# Editing a minibinder against a folate pathway kinase

The target is 2-amino-4-hydroxy-6-hydroxymethyldihydropteridine diphosphokinase from Bacillota.

Target sequence: MSRAVLSLGSNLGDREKNIRGAIRSLSLLPHTNCLKISDIYETEPVGFADQPLFLNAAAIIETQLTPHALLGACLGIEAALGRVRKFQNGPRVIDIDLLVYENITLNHSELTLPHPRMGERGFVLVPLADLFPDGNVLGFDFSRAIQRKKHDGVRKYKIPSP

Starting binder, 67 residues: MEEIFDRLVERIRRDFIENEEEILEGILRALYLMGVLTPEELRALVERAKEKYGIDASRVVEEVLSR

Structure prediction before any mutation:
């Protein structure tokens, strides 16, 4: 069993349901369990302000799937949930990004681990800090990145919330 | 489903040169376990991958349908 860290995002349809549905789908995979989920955060889109706001979360899973098999599974889950949303609520976007795989550094064209842009993204780093408050993400040090990006356009999403 | 599947395979072939079989097996496994595919549809897509793209993902059939 190896641990991995995923980023989940949705800005169409019932965003919270999409994220929770993706988490449940990961637990259907063979020898794969969700160990912990961050709080869900509402985030402003990068660039143009007329896009819908995102919900973002991070998750720690354990799995026997290889990094490439896990990538494939994430692609399959995105396709399945996108297809269901097209029939019910119109176009829906769920993004599942593989951020870190324990003890693995990859520099392949198809898969780079740790994810090359995670250290630059507040919508990734803020939820990640819930799971790794010291910034040690499965042996990879993101403490400085987390400290620098913790609140820009990112707020906790709860019901009820102050 | 065949159109969505073909789009995913084409994406794999453009971006995932060395590990396309393993990635495709991951896709099919997820689609089947989520209830998107019947056993017959899974077999048909595995055959389609082999016939149209030369990718042998037949191992996934053994793994998820051997009960």
């Amino acid at each position: 069993m190896s641990r991995a860290v995923l980023s989940l995002g949705s800005n169409l349809g019932d965003r919270e349901k999409n994220i929770r549905g993706a988490i449940r789908s990961l637990s259907l995979l063979p020898h794969t369990n969700c160990l912990k989920i961050s709080d869900i955060y509402e985030t402003e889109p990068v660039g143009f302000a007329d896009q819908p706001l995102f919900l973002n979360a991070a998750a720690i899973i354990e799995t026997q799937l290889t990094p490439h098999a896990l990538l494939g599974a994430c692609l399959g889950i995105e396709a399945a949930l996108g297809r269901v949303r097209k029939f019910q609520n119109g176009p829906r976007v769920i993004d599942i990004d593989l951020l870190v795989y324990e003890n693995i550094t990859l520099n392949h064209s198809e898969l780079t681990l740790p994810h090359p842009r995670m250290g630059e993204r507040g919508f990734v780093l803020v939820p990640l800090a819930d799971l790794f408050p010291d910034g040690n993400v499965l042996g990879f040090d993101f403490s400085r990145a987390i400290q620098r990006k913790k609140h820009d356009g990112v707020r906790k999403y709860k019901i009820p919330s102050p | 489903m065949e159109e969505i599947f073909d789009r995913l395979v084409e994406r794999i072939r453009r971006d995932f040169i060395e590990n396309e079989e393993e990635i495709l097996e991951g896709i099919l496994r997820a689609l089947y376990l989520m209830g998107v595919l019947t056993p017959e549809e899974l077999r048909a897509l595995v055959e389609r991958a082999k016939e149209k793209y030369g990718i042998d993902a037949s191992r996934v059939v053994e793994e998820v349908l051997s009960r």

The site centres on the target helix spanning His68 to Leu81, flanked by Ser25 to Pro30, Leu65, Thr66, His108 and Glu110. The binder meets it mainly through its second helix and the adjoining loops.

All structures and outcomes here are computed predictions, untested by experiment. Each variant is built on, and compared with, the best design so far, called the template. Edited residues always belong to the binder.

## Serine in place of Asn19

Serine replaces a loop asparagine that hydrogen-bonds to target His68 and Glu110. The variant is predicted to bind worse. Ser19 still bonds to Glu110 but only touches His68. Its shorter side chain may cover this spot less well, although neighbouring binder residues gain hydrogen bonds.

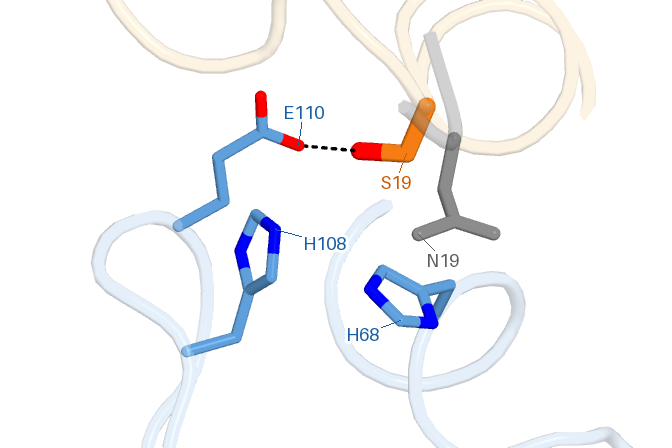
Serine (orange) in place of Asn19 (gray), with target His68, His108 and Glu110 (blue). Here and below, any dashes link polar atoms that lie close in one sampled model; a bond that most other predictions lack is treated as absent in the text.

## Methionine in place of Leu31, leucine in place of Val36

Both edited residues contact target Ala80, and Leu31, in helix 2, also meets Gly76. The pair is predicted to be severely damaging. Leu36 retains Ala80, whereas Met31 loses it. A poorer hydrophobic fit is plausible, but either edit could be responsible.

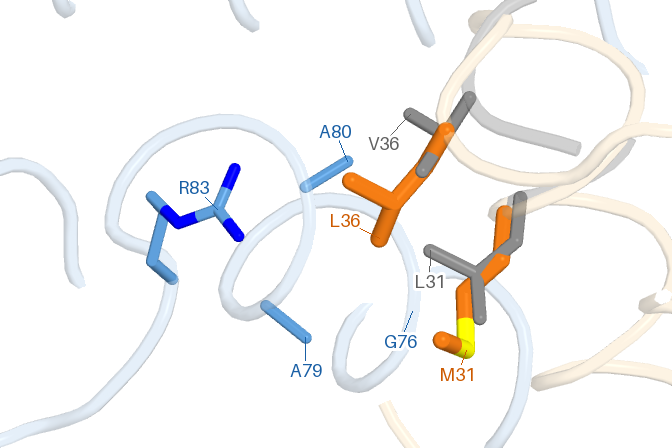
Methionine and leucine in place of Leu31 and Val36, with target Gly76, Ala79, Ala80 and Arg83.

## Proline in place of Glu18, arginine in place of Glu22

Loop residue Glu18 grazes target His108, while Glu22, in helix 2, hydrogen-bonds to target Thr66 and contacts His68 and Ala69. With both replaced, the design is predicted to bind far worse. It cannot be placed reliably, so contacts offer no explanation.

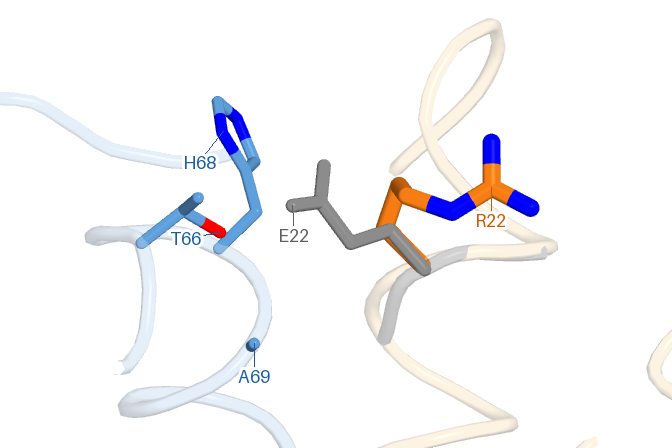
Arginine in place of Glu22, with target Thr66, His68 and Ala69.

## Lysine in place of Asn19, asparagine in place of Leu31

These edits replace the asparagine bonded to target His68 and Glu110 and the leucine covering Gly76 and Ala80. Together they are predicted to be highly damaging. Lys19 merely touches His68, and Asn31 trades hydrophobic contact for a bond to the Gly76 backbone. Either loss may matter.

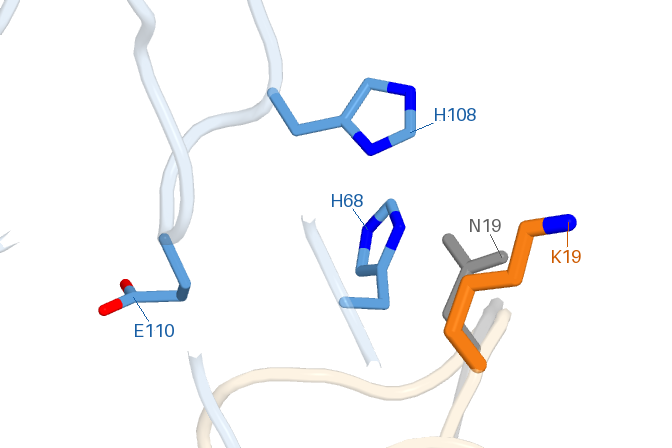
Lysine in place of Asn19, with target His68, His108 and Glu110.

## Glutamate in place of Arg7, asparagine in place of Ile23

Arg7, in helix 1, brushes target Lys86, and Ile23, in helix 2, rests against target His68. This variant is predicted to bind much worse, and its placement is uncertain. Putting a polar group at a hydrophobic contact could be costly, but the charge reversal cannot be excluded.

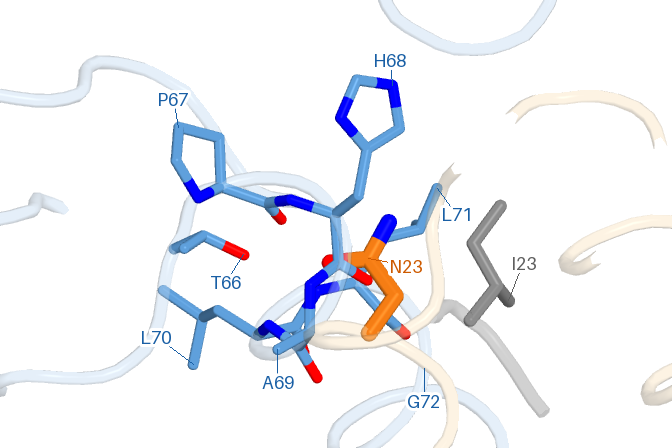
Asparagine in place of Ile23, laid onto the template's pose, with target Thr66 through Gly72.

## Asparagine in place of Glu22

Here the glutamate bonded to target Thr66 changes alone, to a shorter, neutral residue. The edit is predicted to be strongly damaging. Asn22 loses Thr66 and only skims target His68 and Ala69, suggesting that glutamate's reach or charge matters.

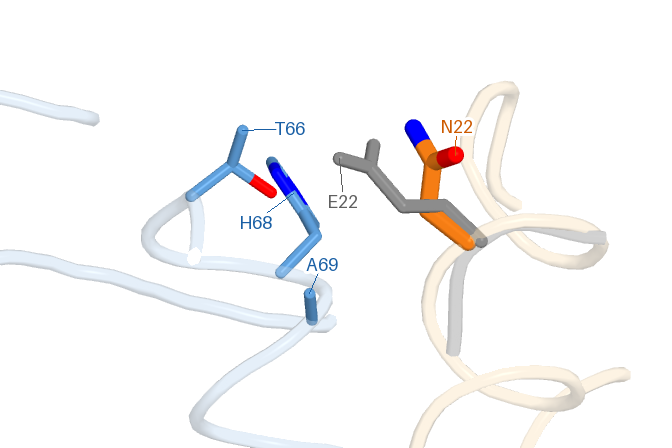
Asparagine in place of Glu22, with target Thr66, His68 and Ala69.

## Arginine in place of Glu22, methionine in place of Leu31

In the template, Glu22 bonds to target Thr66 and Leu31 lies over Gly76 and Ala80. The double variant is predicted to bind far worse. Arg22 loses the bond, and Met31 again misses Ala80. Their separate costs are unknown.

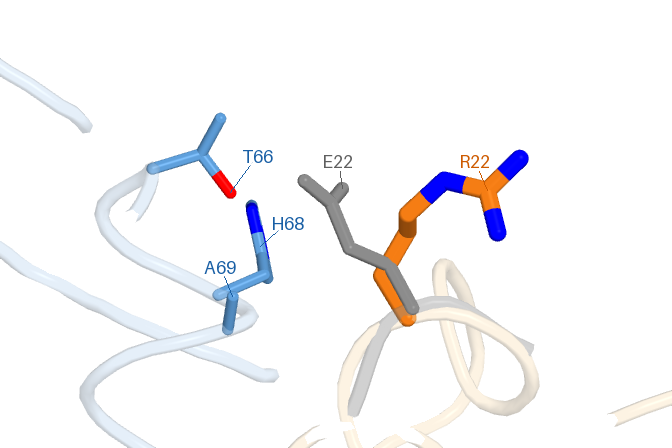
Arginine in place of Glu22, with target Thr66, His68 and Ala69.

## Lysine in place of Glu22

Lysine reverses the charge that lies against target Thr66, His68 and Ala69. This is predicted to be very damaging. Lys22 keeps only His68. Length alone seems insufficient: glutamate can accept a hydrogen bond from the threonine, and lysine's charged amine cannot.

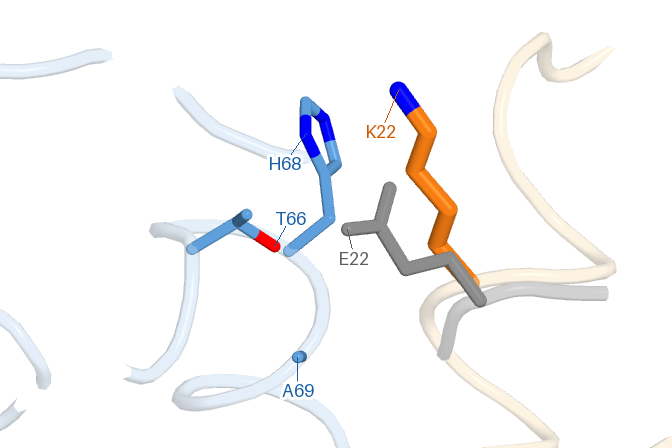
Lysine in place of Glu22, with target Thr66, His68 and Ala69.

## Methionine in place of Arg29, threonine in place of Glu63

Arg29, in helix 2, contacts target Pro30, while Glu63, in helix 4, has no steady target partner. The pair is predicted to be advantageous, and this variant becomes the template. Met29 reaches target Leu29 and Leu65 as well as Pro30, which Thr63 grazes. Uncharged side chains probably suit this hydrophobic patch, although neither edit can be credited alone.

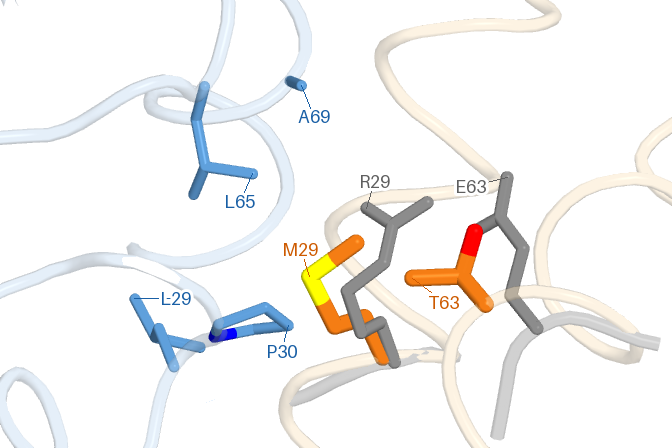
Methionine and threonine in place of Arg29 and Glu63, with target Leu29, Pro30, Leu65 and Ala69.

## Tryptophan in place of Ala30

An indole replaces the small helix 2 side chain facing target Ala73 and Gly76. The variant is predicted to bind much worse, and no dependable complex emerges. The helices probably approach too closely to admit the ring.

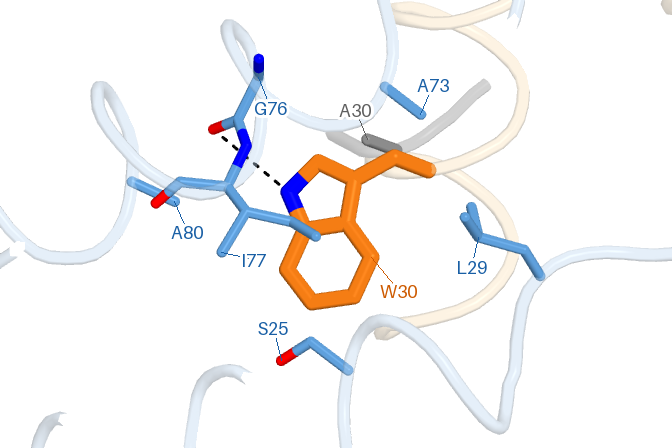
Tryptophan in place of Ala30, with target Ala73, Gly76 and Ile77.

## Valine in place of Ile23

Valine shortens a side chain that now touches target His68 and Leu71. The edit is predicted to be tolerated, without clear gain, so the template stays. Val23 keeps His68 but loses Leu71, suggesting that a smaller branched hydrophobe suffices.

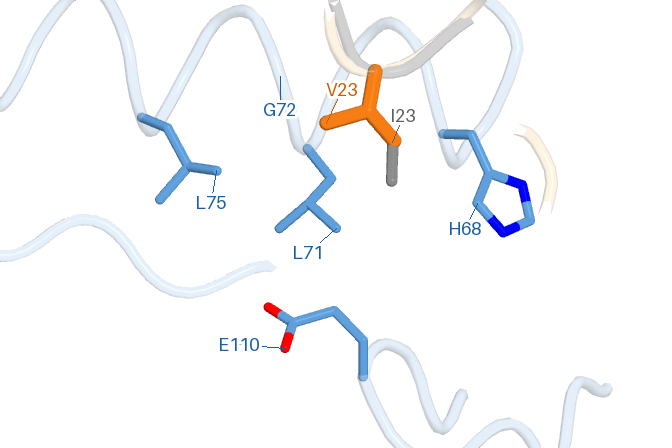
Valine in place of Ile23, with target His68, Leu71 and Gly72.

## Histidine in place of Asn19

An imidazole replaces the amide bonded to target His68 and Glu110. Predicted binding is essentially unchanged, and Asn19 is retained. His19 lies against His68 with neither hydrogen bond. Those bonds therefore appear dispensable here, perhaps because histidine fills space that serine leaves open.

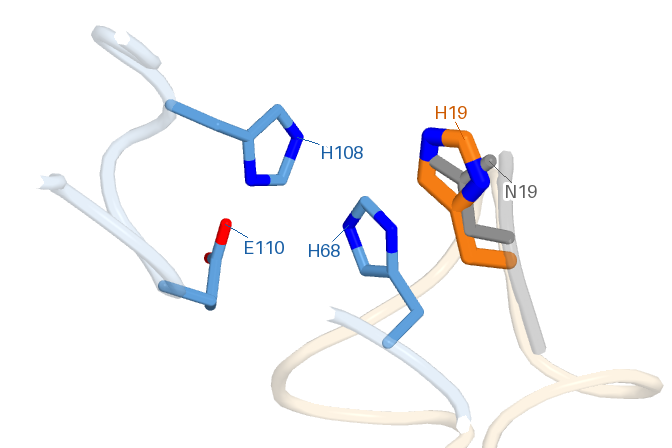
Histidine in place of Asn19, with target His68, His108 and Glu110.

## Valine in place of Leu33

This helix 2 leucine meets target Leu28 and Pro30. Valine is predicted to be tolerated, with little effect, and is not carried forward. Val33 contacts target Leu28 and Leu29 while binder Thr63 settles against Pro30, which may compensate.

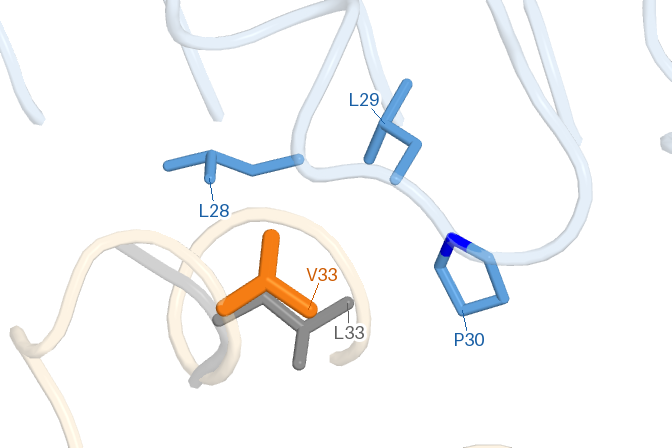
Valine in place of Leu33, with target Leu28, Leu29 and Pro30.

## Tyrosine in place of Asn19, phenylalanine in place of Ala30

Aromatic residues replace the asparagine beside target His68 and Glu110 and the alanine facing Ala73 and Gly76. The combination is predicted to be severely damaging and yields no reliable arrangement. Crowding at binder position 30 would fit the tryptophan result, though tyrosine may contribute.

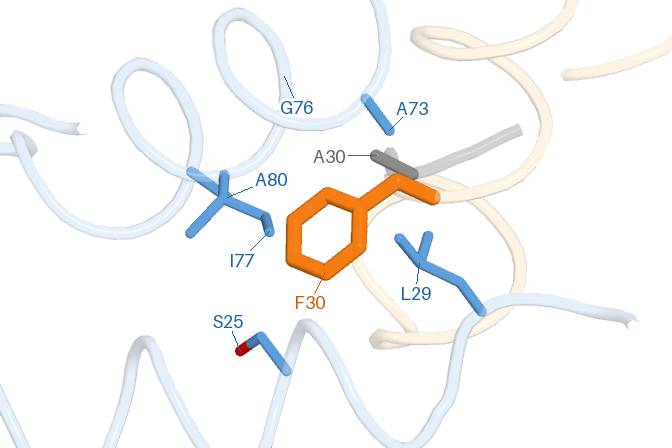
Phenylalanine in place of Ala30, with target Ala73, Gly76 and Ile77.

## Proline in place of Ile17

Proline replaces a loop isoleucine touching target Glu110. Predicted to bind better, this variant becomes the template. Pro17 keeps the contact, the backbones of binder Glu18 and Asn19 gain hydrogen bonds to Glu110, and binder Ile23 reaches target Gly72. Proline may steady a suitable loop shape. Similar backbone bonds appear with Ser19, so they alone are unlikely to explain the gain.

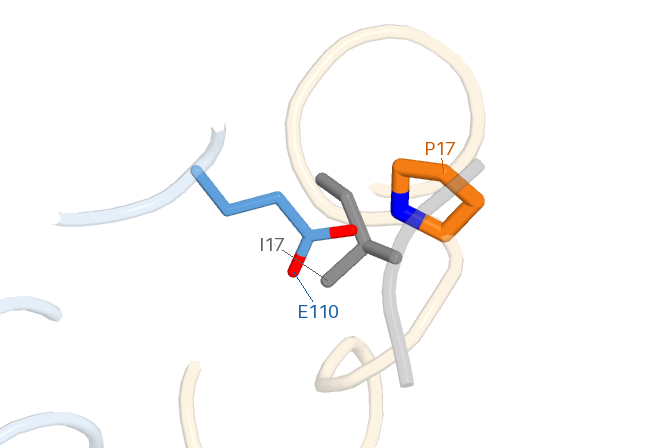
Proline in place of Ile17, with target Glu110.

## Tyrosine in place of Phe16

This edit adds a hydroxyl to the loop phenylalanine lying against target Leu71, Leu75 and Glu110. It is predicted to be neutral, and the template stands. Tyr16 keeps the same partners, so the shared ring probably does the work.

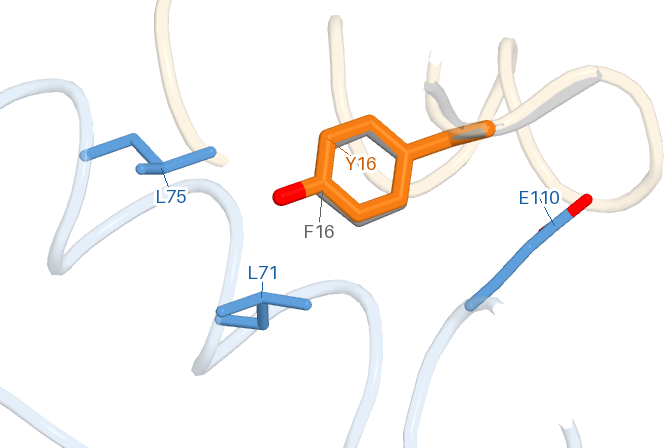
Tyrosine in place of Phe16, with target Leu71, Leu75 and Glu110.

## Leucine in place of Asp15, tyrosine in place of Met34

Asp15, in helix 1, skims target Glu110, while Met34, in helix 2, nestles among target Ser25, Ile77, Ala80 and Leu81. The variant is predicted to bind far worse. Leu15 remains peripheral, Tyr34 loses Ile77, and binder Leu33 loses target Leu28. A rigid ring may fit less well than flexible methionine, but the edits are not separated.

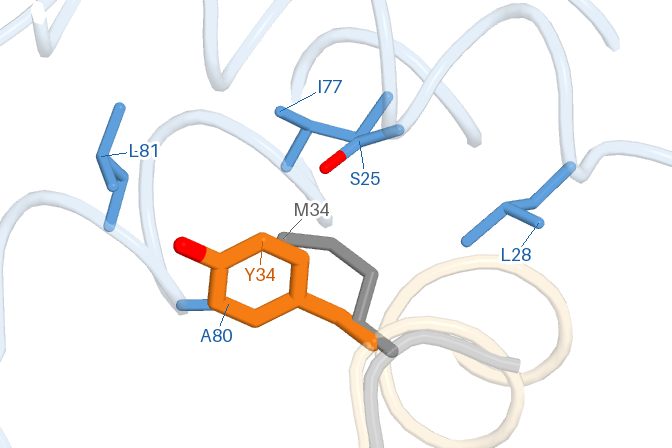
Tyrosine in place of Met34, with target Ser25, Leu28, Ile77, Ala80 and Leu81.

## The resulting design and the target's preferences

The best design carries proline in place of Ile17, methionine in place of Arg29 and threonine in place of Glu63. It is predicted to bind better than the start, with a confidently modelled interface.

Final sequence: MEEIFDRLVERIRRDFPENEEEILEGILMALYLMGVLTPEELRALVERAKEKYGIDASRVVETVLSR

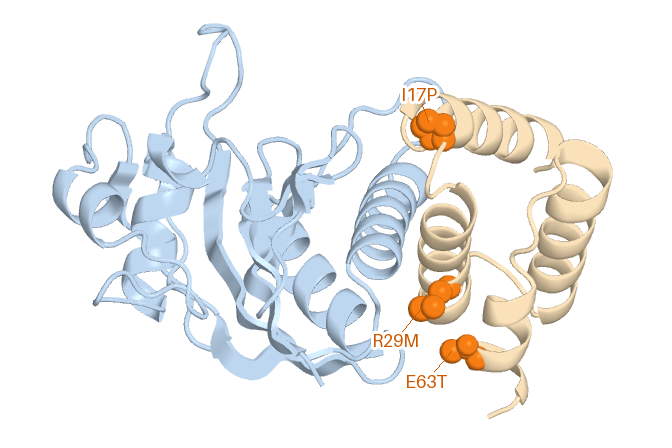
The final complex, with the target pale blue, the binder pale orange and the changed side chains as orange spheres.

The predictions favor a largely hydrophobic binder helix laid closely along the target helix. Binder Ile27 and a small Ala30 cover target Gly72 to Gly76, while binder Leu31, Met34 and Val36 gather around target Ala80. Binder position 22 favors glutamate, bonded to target Thr66. Around target Pro30, the preferred binder pair is Met29 with Thr63.

In the binder loop facing target Glu110, the predictions favor proline at 17, with phenylalanine or tyrosine at 16 and asparagine or histidine at 19. In helix 2, valine is tolerated at either 23 or 33.

The clearest binder choices to avoid are asparagine or lysine at 22, tryptophan at 30 and, less severely, serine at 19. Arginine at 22, asparagine at 23, phenylalanine at 30, methionine or asparagine at 31 and tyrosine at 34 are also suspect, although the evidence against them comes only from paired edits.